User: The target is an Imm45 family immunity protein from Herbaspirillum.

Target sequence: MDSDSHEKSLMSWQKLLTADLEEIAAGSVFRVKAQWPYEEFVDLMLVYLPGENTLHALIVCTGMKAGRVLVKLPLASDCGGRAISKDWIVENWNEWIYPDSLIADVLVTRRYEVSF

Starting antibody Fv: VH: QITLKESGPTLVKPTQTLTLTCTFSGFSIAEPDLVFSWIRQPPGKALEWLASIYENDAKANNPSLKSRLTVTKDTSKNQVVLTMTNMDPVDTATYYCARGDLEVLKPPVIKVWGQGTLVTVSS VL: DIQMTQSPSSLSTSVGDRVTITCRASQGISINLAWYQQKPGKAPKLLIYAASKLQSGVASRFSGSGSGTDFTFTISSLQPEDVATYFCQQLYSPPYTFGQGTKLEIK

Here is the predicted structure of the unmutated complex.
């Protein structure tokens, strides 16, 4: 399944807006179309990172900002079980995550898949 | 203290290539989140953005001047260099280098400007 | 290319007056707009970035507002040292174009 393996990796991504999810667990990855000079796509991982008035954060996984914390999310995003509310992040995407992005273009996957 | 100093010729002849160097002190140009830009201003006229170079060496040039412009970084000398080919009298302007910020998924900001250097293009 | 139309081109008013300068983008730029002050013989100085955020060390009488295509720069009470030319710049996409400027003078 050589060509299918590459296509399956791409097909594991869902559109955030229409994904059949109520919660997004830590370890999940958002793929965002980014505006130049960023790479065409930037991946953001949801992490469980408890702190003052926060339980979750997004970290940058790819590109020139890889390894940076984008944002520490407010407690209102939390829905327990090391997860955030999908409705919360969709409603708050432009204010909290990336003002210049289109929410309809955001992809999400439960976790990175390892393939050979 | 952060300083930016433009250097290069102040008089060039038409068709010649201009090379301007911006030398930075007080910080390393290799630090993350930095953007370096060249902007010019003809006497009595509006500012014109020429080029920007980012930490990943991504570059943008003004498309009206695209084939004439080259911008590079030299981290070992802490310098950013602008090269502009085929100079013409209409290119007479004060040339500024500038440092700005590009934080994670935020708009770029141009914060600190050099004093500028006047380049006159005449026969 | 995104064109920035700035108005008025010049303005003469009195110390203490409220000053308003507008900048309109030819297409949506979200909040990716900066305002600069330039005094004769000097480099521009950043006053406002991201449409409304005041740069560190800039007097609170300066403010900015707007998003999308229509932006406003305000000096709440004009001071003598505010005589300068003011420029807007879009930072949404290259080329990062400037407005033509507004020359501000005191009567």
């Amino acid at each position: 399944m050589d060509s299918d393996s590459h296509e399956k990796s791409l097909m594991s991504w869902q559109k955030l807006l229409t994904a059949d999810l109520e919660e997004i667990a830590a370890g999940s990855v958002f793929r965002v179309k980014a505006q130049w000079p960023y790479e065409e796509f930037v991946d953001l991982m949801l992490v469980y990172l408890p702190g003052e008035n926060t339980l979750h954060a997004l970290i940058v996984c790819t590109g020139m900002k890889a390894g940076r914390v984008l944002v520490k999310l407010p407690l209102a995003s939390d829905c327990g079980g090391r997860a955030i509310s999908k409705d919360w992040i969709v409603e708050n995407w432009n204010e909290w995550i990336y003002p210049d992005s289109l929410i309809a273009d955001v992809l999400v996957t439960r976790r990175y898949e390892v393939s050979f | 203290q952060i300083t930016l100093k433009e250097s290069g010729p102040t008089l060039v002849k038409p068709t010649q290539t201009l090379t301007l160097t911006c030398t930075f002190s007080g910080f390393s140009i290799a630090e993350p989140d930095l953007v370096f830009s060249w902007i010019r201003q003809p006497p009595g006229k509006a500012l014109e953005w020429l080029a920007s170079i980012y930490e990943n060496d991504a570059k943008a040039n003004n498309p009206s001047l695209k084939s004439r412009l080259t911008v590079t970084k030299d981290t070992s000398k802490n310098q950013v260099v602008l090269t502009m080919t085929n100079m013409d009298p209409v290119d007479t302007a004060t040339y500024y280098c500038a440092r700005g910020d590009l934080e994670v998924l935020k708009p770029p900001v141009i914060k600190v400007w050099g004093q500028g250097t006047l380049v006159t293009v005449s026969s | 290319d995104i064109q920035m139309t700035q108005s008025p081109s010049s303005l003469s008013t009195s110390v203490g007056d409220r000053v308003t300068i507008t900048c309109r983008a030819s297409q949506g730029i979200s909040i990716n707009l900066a305002w600069y002050q330039q005094k004769p013989g000097k480099a521009p100085k950043l006053l406002i970035y991201a449409a409304s955020k005041l740069q560190s060390g800039v007097a609170s009488r300066f403010s900015g507002s707007g998003s999308g295509t229509d932006f406003t720069f305000t000096i709440s009470s004009l001071q003598p040292e505010d005589v300068a030319t003011y420029f807007c710049q879009q930072l949404y996409s290259p080329p990062y174009t400037f407005g033509q400027g507004t020359k501000l003078e005191i009567k």

What is the site like?

Model: It is mostly loops, offering a ring-rich stretch at W36, P37 and Y38, positive charges at K65 and R68, and acidic D100. Strands add hydrophobic L44, V60 and L70.

HC and LC mark the binder's heavy and light chains, each numbered sequentially, and unprefixed residues are the target's. All structures and outcomes here are computed predictions, unconfirmed by experiment.

User: With the starting design as the baseline, what does HC L105P do?

Model: HC L105 nestles among Y38, L44, L70 and Y98 and makes a backbone hydrogen bond to Y38. The mutant ranks far worse, with no reliable pose. Proline probably sacrifices hydrophobic packing while constraining the CDR-H3 backbone.

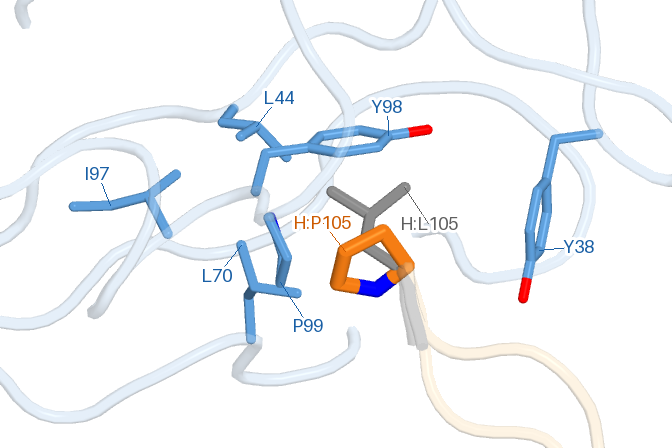
HC L105P, old side chain gray and new orange, with target residues including Y38, L44, L70 and Y98 in blue. The close-ups each come from a single predicted structure, whose polar contacts are dashed; some don't hold up in repeat predictions, and the text doesn't count them.

User: What about LC Y96F?

Model: LC Y96 only grazes W36. The ranking is essentially unchanged, so the baseline stays. Phenylalanine grazes W36 too, suggesting the hydroxyl contributes little.

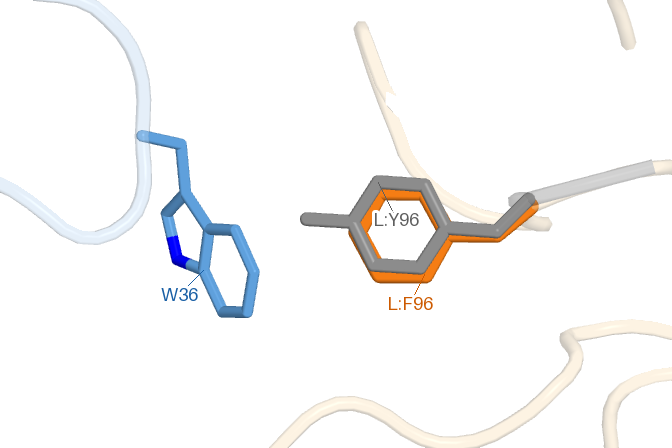
LC Y96F beside target W36.

User: And HC K106G + LC I29V?

Model: HC K106 brushes Y38, while LC I29 has no lasting target contact. The pair ranks about level and is not kept. HC G106 gains a backbone hydrogen bond to Y38, and HC N56 bonds to the P37 backbone, without evident net benefit.

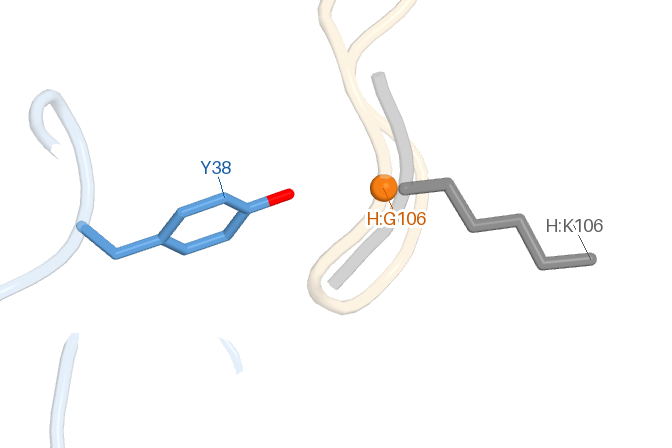
HC K106G beside target Y38.

User: How does HC Y54K fare?

Model: HC Y54, in CDR-H2, rests against W36 and P37. Lysine is strongly disfavored by the calculation, and the complex cannot be placed confidently. A flexible, charged chain is probably a poor substitute for a ring against these two rings.

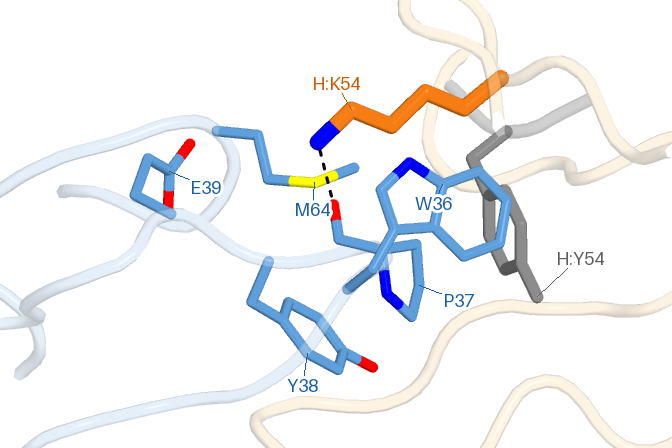
HC Y54K with target W36, P37, Y38, E39 and M64.

User: What happens with HC E55F + HC L105I?

Model: HC E55 forms a salt bridge with K65, and HC L105 occupies the hydrophobic patch around L44. This mutant underperforms badly in silico, giving no dependable pose. Lost charge pairing or isoleucine's different branching could be responsible, but their effects cannot be separated.

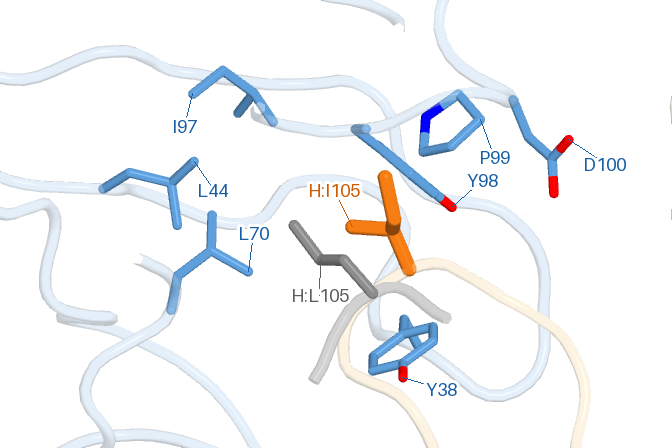
HC L105I laid onto the earlier design's pose, near target Y38, L44, L70 and Y98.

User: What about LC Y92H?

Model: LC Y92, in CDR-L3, lies against Q35 and makes a backbone hydrogen bond to it. The mutant ranks about the same, leaving the baseline in place. Histidine only skims Q35, so that close contact appears dispensable.

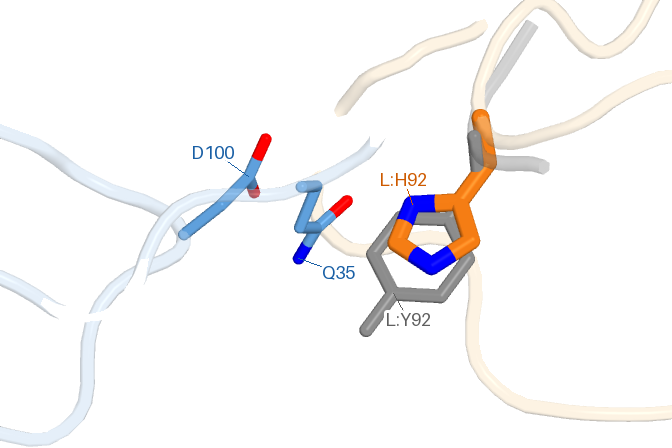
LC Y92H near target Q35 and D100.

User: And LC Y92I?

Model: This replaces the same tyrosine against Q35. It also ranks level and is set aside. Isoleucine hardly reaches Q35, suggesting the position does not need a ring.

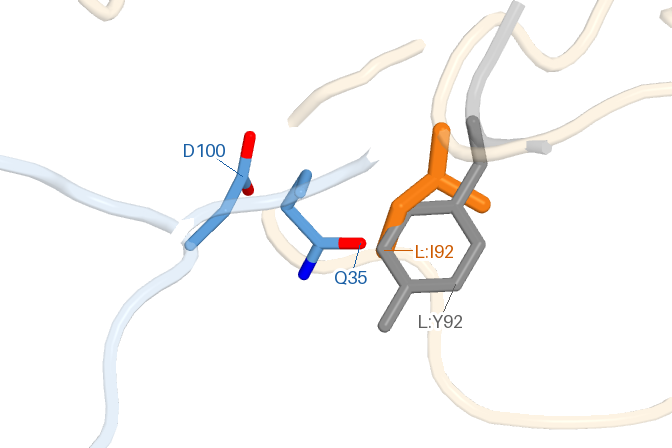
LC Y92I near target Q35 and D100.

User: What does HC L102P + HC E103V do?

Model: HC L102 touches P37 and Y38 and makes a backbone hydrogen bond to K65, while HC E103 makes one to Y38. The pair ranks far worse, and no trustworthy pose emerges. Proline and branched valine both restrict the backbone, so either might distort this part of CDR-H3.

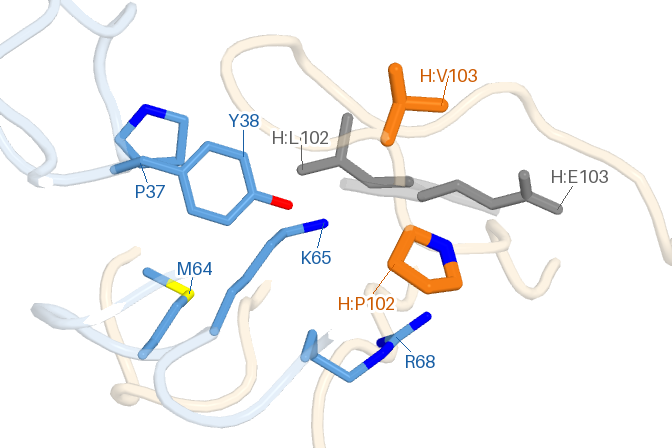
HC L102P + HC E103V with target P37, Y38, M64, K65 and R68.

User: How about HC Y54F?

Model: The tyrosine sits against W36 and P37. This swap is favored by the calculation and becomes the baseline. Phenylalanine keeps both contacts. Together with the lysine result, that suggests a nonpolar ring suits this spot, perhaps because the hydroxyl is costly to shield from water.

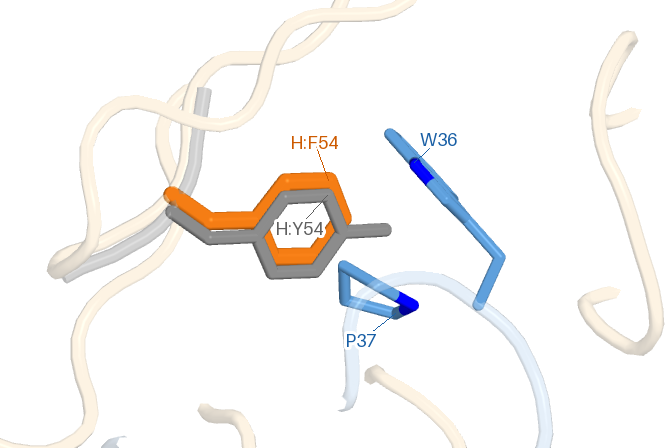
HC Y54F beside target W36 and P37.

User: What about HC D33Y + LC Y92Q?

Model: HC D33, in CDR-H1, forms salt bridges with K65 and R68, and LC Y92 touches Q35. The mutant is heavily disfavored and has no convincing pose. Since LC Y92 tolerates other swaps, losing the aspartate's charge is the likelier cause, though it is not isolated.

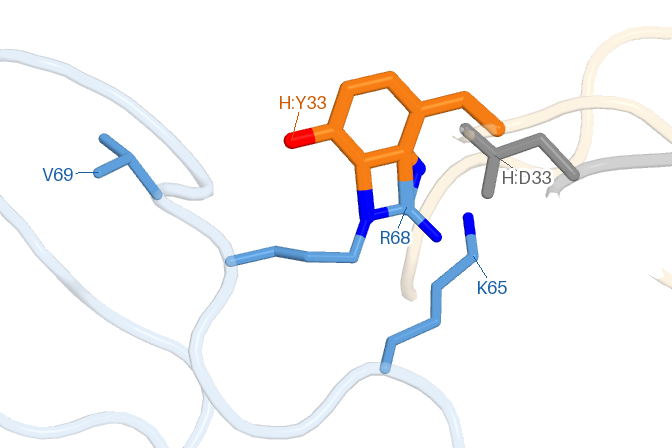
HC D33Y with target K65, R68 and V69.

User: And HC E55N + LC Y96F?

Model: HC E55 pairs with K65, while LC Y96 lightly touches W36. The mutant ranks far worse, with its placement unresolved. LC Y96F alone is neutral on the earlier baseline, which points toward HC E55N: uncharged asparagine cannot maintain a salt bridge.

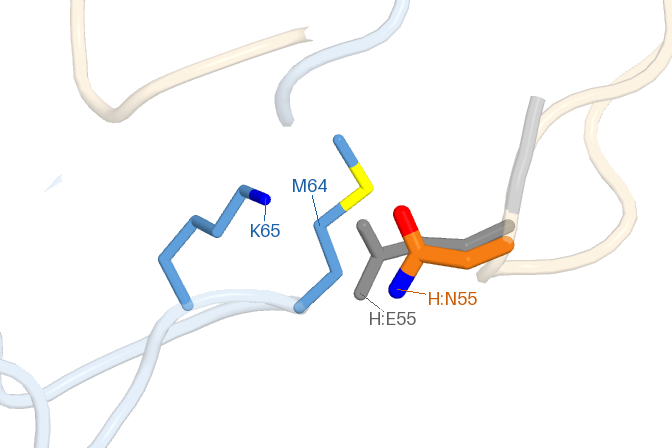
HC E55N near target M64 and K65.

User: What does LC I31L do?

Model: LC I31, in CDR-L1, makes no consistent target contact. The ranking hardly moves, and the baseline stays. Leucine makes none either, and a new backbone hydrogen bond from HC K106 to Y38 brings no clear advantage.

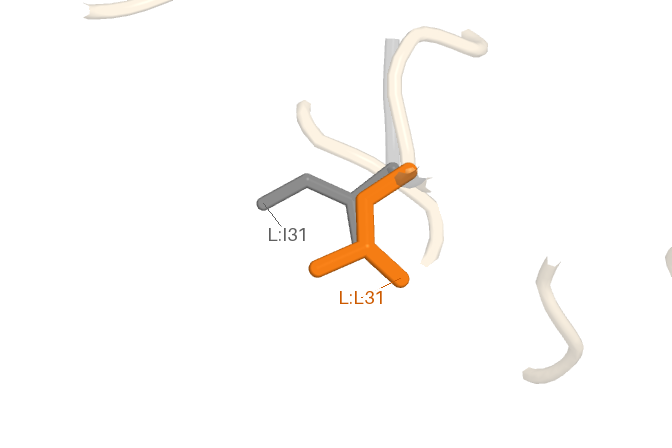
LC I31L, with no target residue close enough to draw.

User: How does HC F54Y + HC L102Q fare?

Model: HC F54 meets W36 and P37, while HC L102 leans on Y38 and has a backbone hydrogen bond to K65. The pair underperforms in silico. Tyrosine retains the ring contacts, and glutamine keeps the bond but loses the Y38 packing. Restoring the hydroxyl undoes an earlier gain, so glutamine's share of the decline is uncertain.

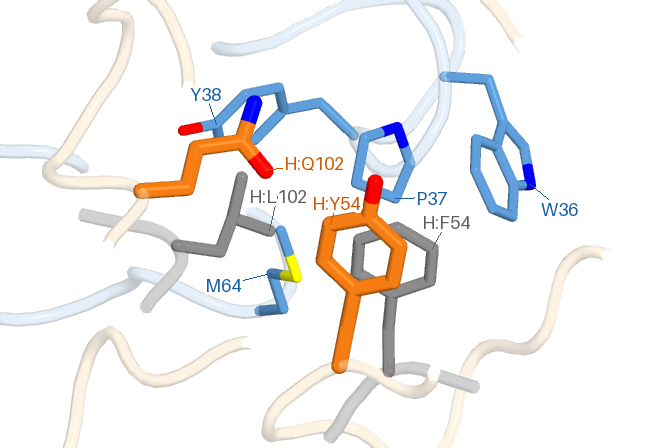
HC F54Y + HC L102Q with target W36, P37, Y38 and M64.

User: What about HC P108F?

Model: HC P108, in CDR-H3, has no persistent contact with the target. The mutant outperforms the baseline in silico and replaces it. Phenylalanine also stays off the target, although LC I31 now packs against P99. An indirect change in loop shape is possible, but the contacts do not establish why it helps.

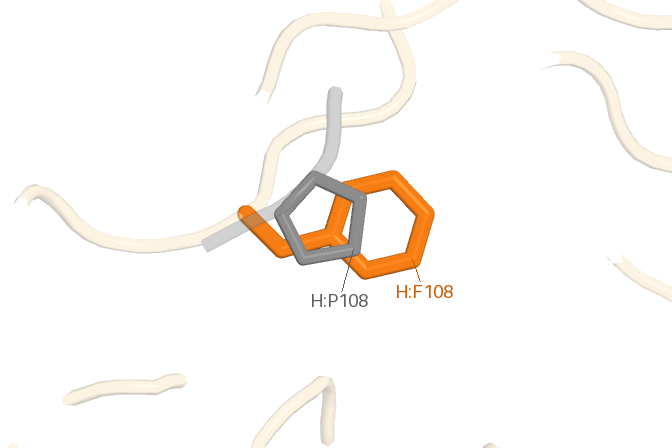
HC P108F, with no target residue near enough to show.

User: And HC A60L?

Model: HC A60, in CDR-H2, sits against W36. The mutant ranks far worse. Leucine still touches W36, so the contacts leave the drop unexplained, though its branched shape may fit the flat indole ring poorly.

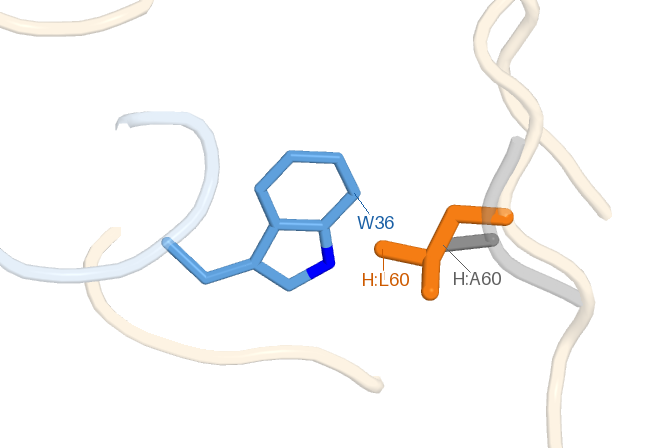
HC A60L beside target W36, with the old binder laid onto the new pose.

User: What happens with HC A60Y + HC E103F?

Model: HC A60 contacts W36, and HC E103 makes a backbone hydrogen bond to Y38. The pair ranks better and becomes the baseline.

HC Y60 keeps the W36 contact, while HC F103 packs against V60, K65, R68 and L70. Its neighbors adjust: HC L102 shifts its backbone bond from K65 to Y38, and HC V104 trades R68 and L70 for Y38 and V60. Flat tyrosine may suit W36 better than leucine does, and phenylalanine may cover both the hydrophobic residues and the carbon stems of the basic ones. Neither swap can be credited alone.

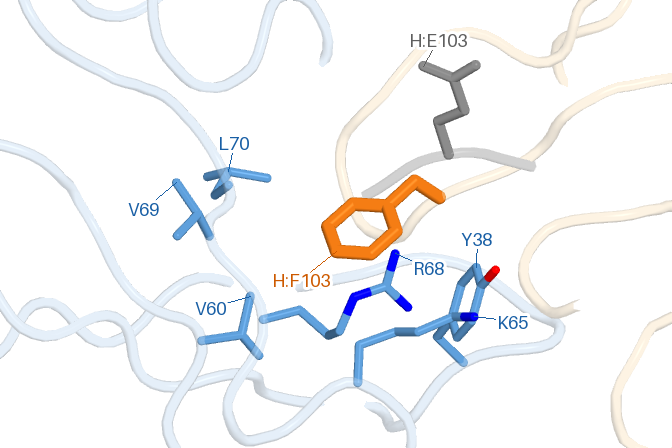
HC E103F with target Y38, V60, K65, R68, V69 and L70.

User: Which design is best overall?

Model: The one carrying HC Y54F + HC A60Y + HC E103F + HC P108F. It ranks far better than the start, and its predicted interface is moderately confident.

Final sequence: VH: QITLKESGPTLVKPTQTLTLTCTFSGFSIAEPDLVFSWIRQPPGKALEWLASIFENDAKYNNPSLKSRLTVTKDTSKNQVVLTMTNMDPVDTATYYCARGDLFVLKPFVIKVWGQGTLVTVSS VL: DIQMTQSPSSLSTSVGDRVTITCRASQGISINLAWYQQKPGKAPKLLIYAASKLQSGVASRFSGSGSGTDFTFTISSLQPEDVATYFCQQLYSPPYTFGQGTKLEIK

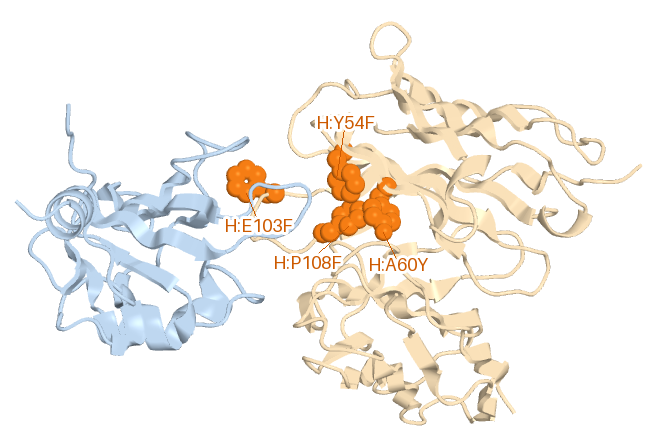
The whole final complex, target pale blue and binder pale orange, with side chains that differ from the start as orange spheres.

User: What does this target want from a binder?

Model: The predictions favor acidic side chains at HC 33, facing K65 and R68, and HC 55, facing K65. Against W36 and P37, they prefer phenylalanine at HC 54. In CDR-H3, they favor a hydrophobic run of HC L102, HC F103, HC V104 and HC L105 across Y38, V60, L70 and Y98, though HC F103 is supported only together with HC Y60. Phenylalanine at HC 108 seems to help indirectly. LC S30 and LC N32 supply hydrogen bonds to D100 but are untested, while LC 92 and LC 96 tolerate the single swaps tried.

The predictions argue against lysine at HC 54, leucine at HC 60 and proline at HC 105. With less certainty, because the evidence comes from paired swaps, they also discourage proline at HC 102 and removing either acidic partner of K65.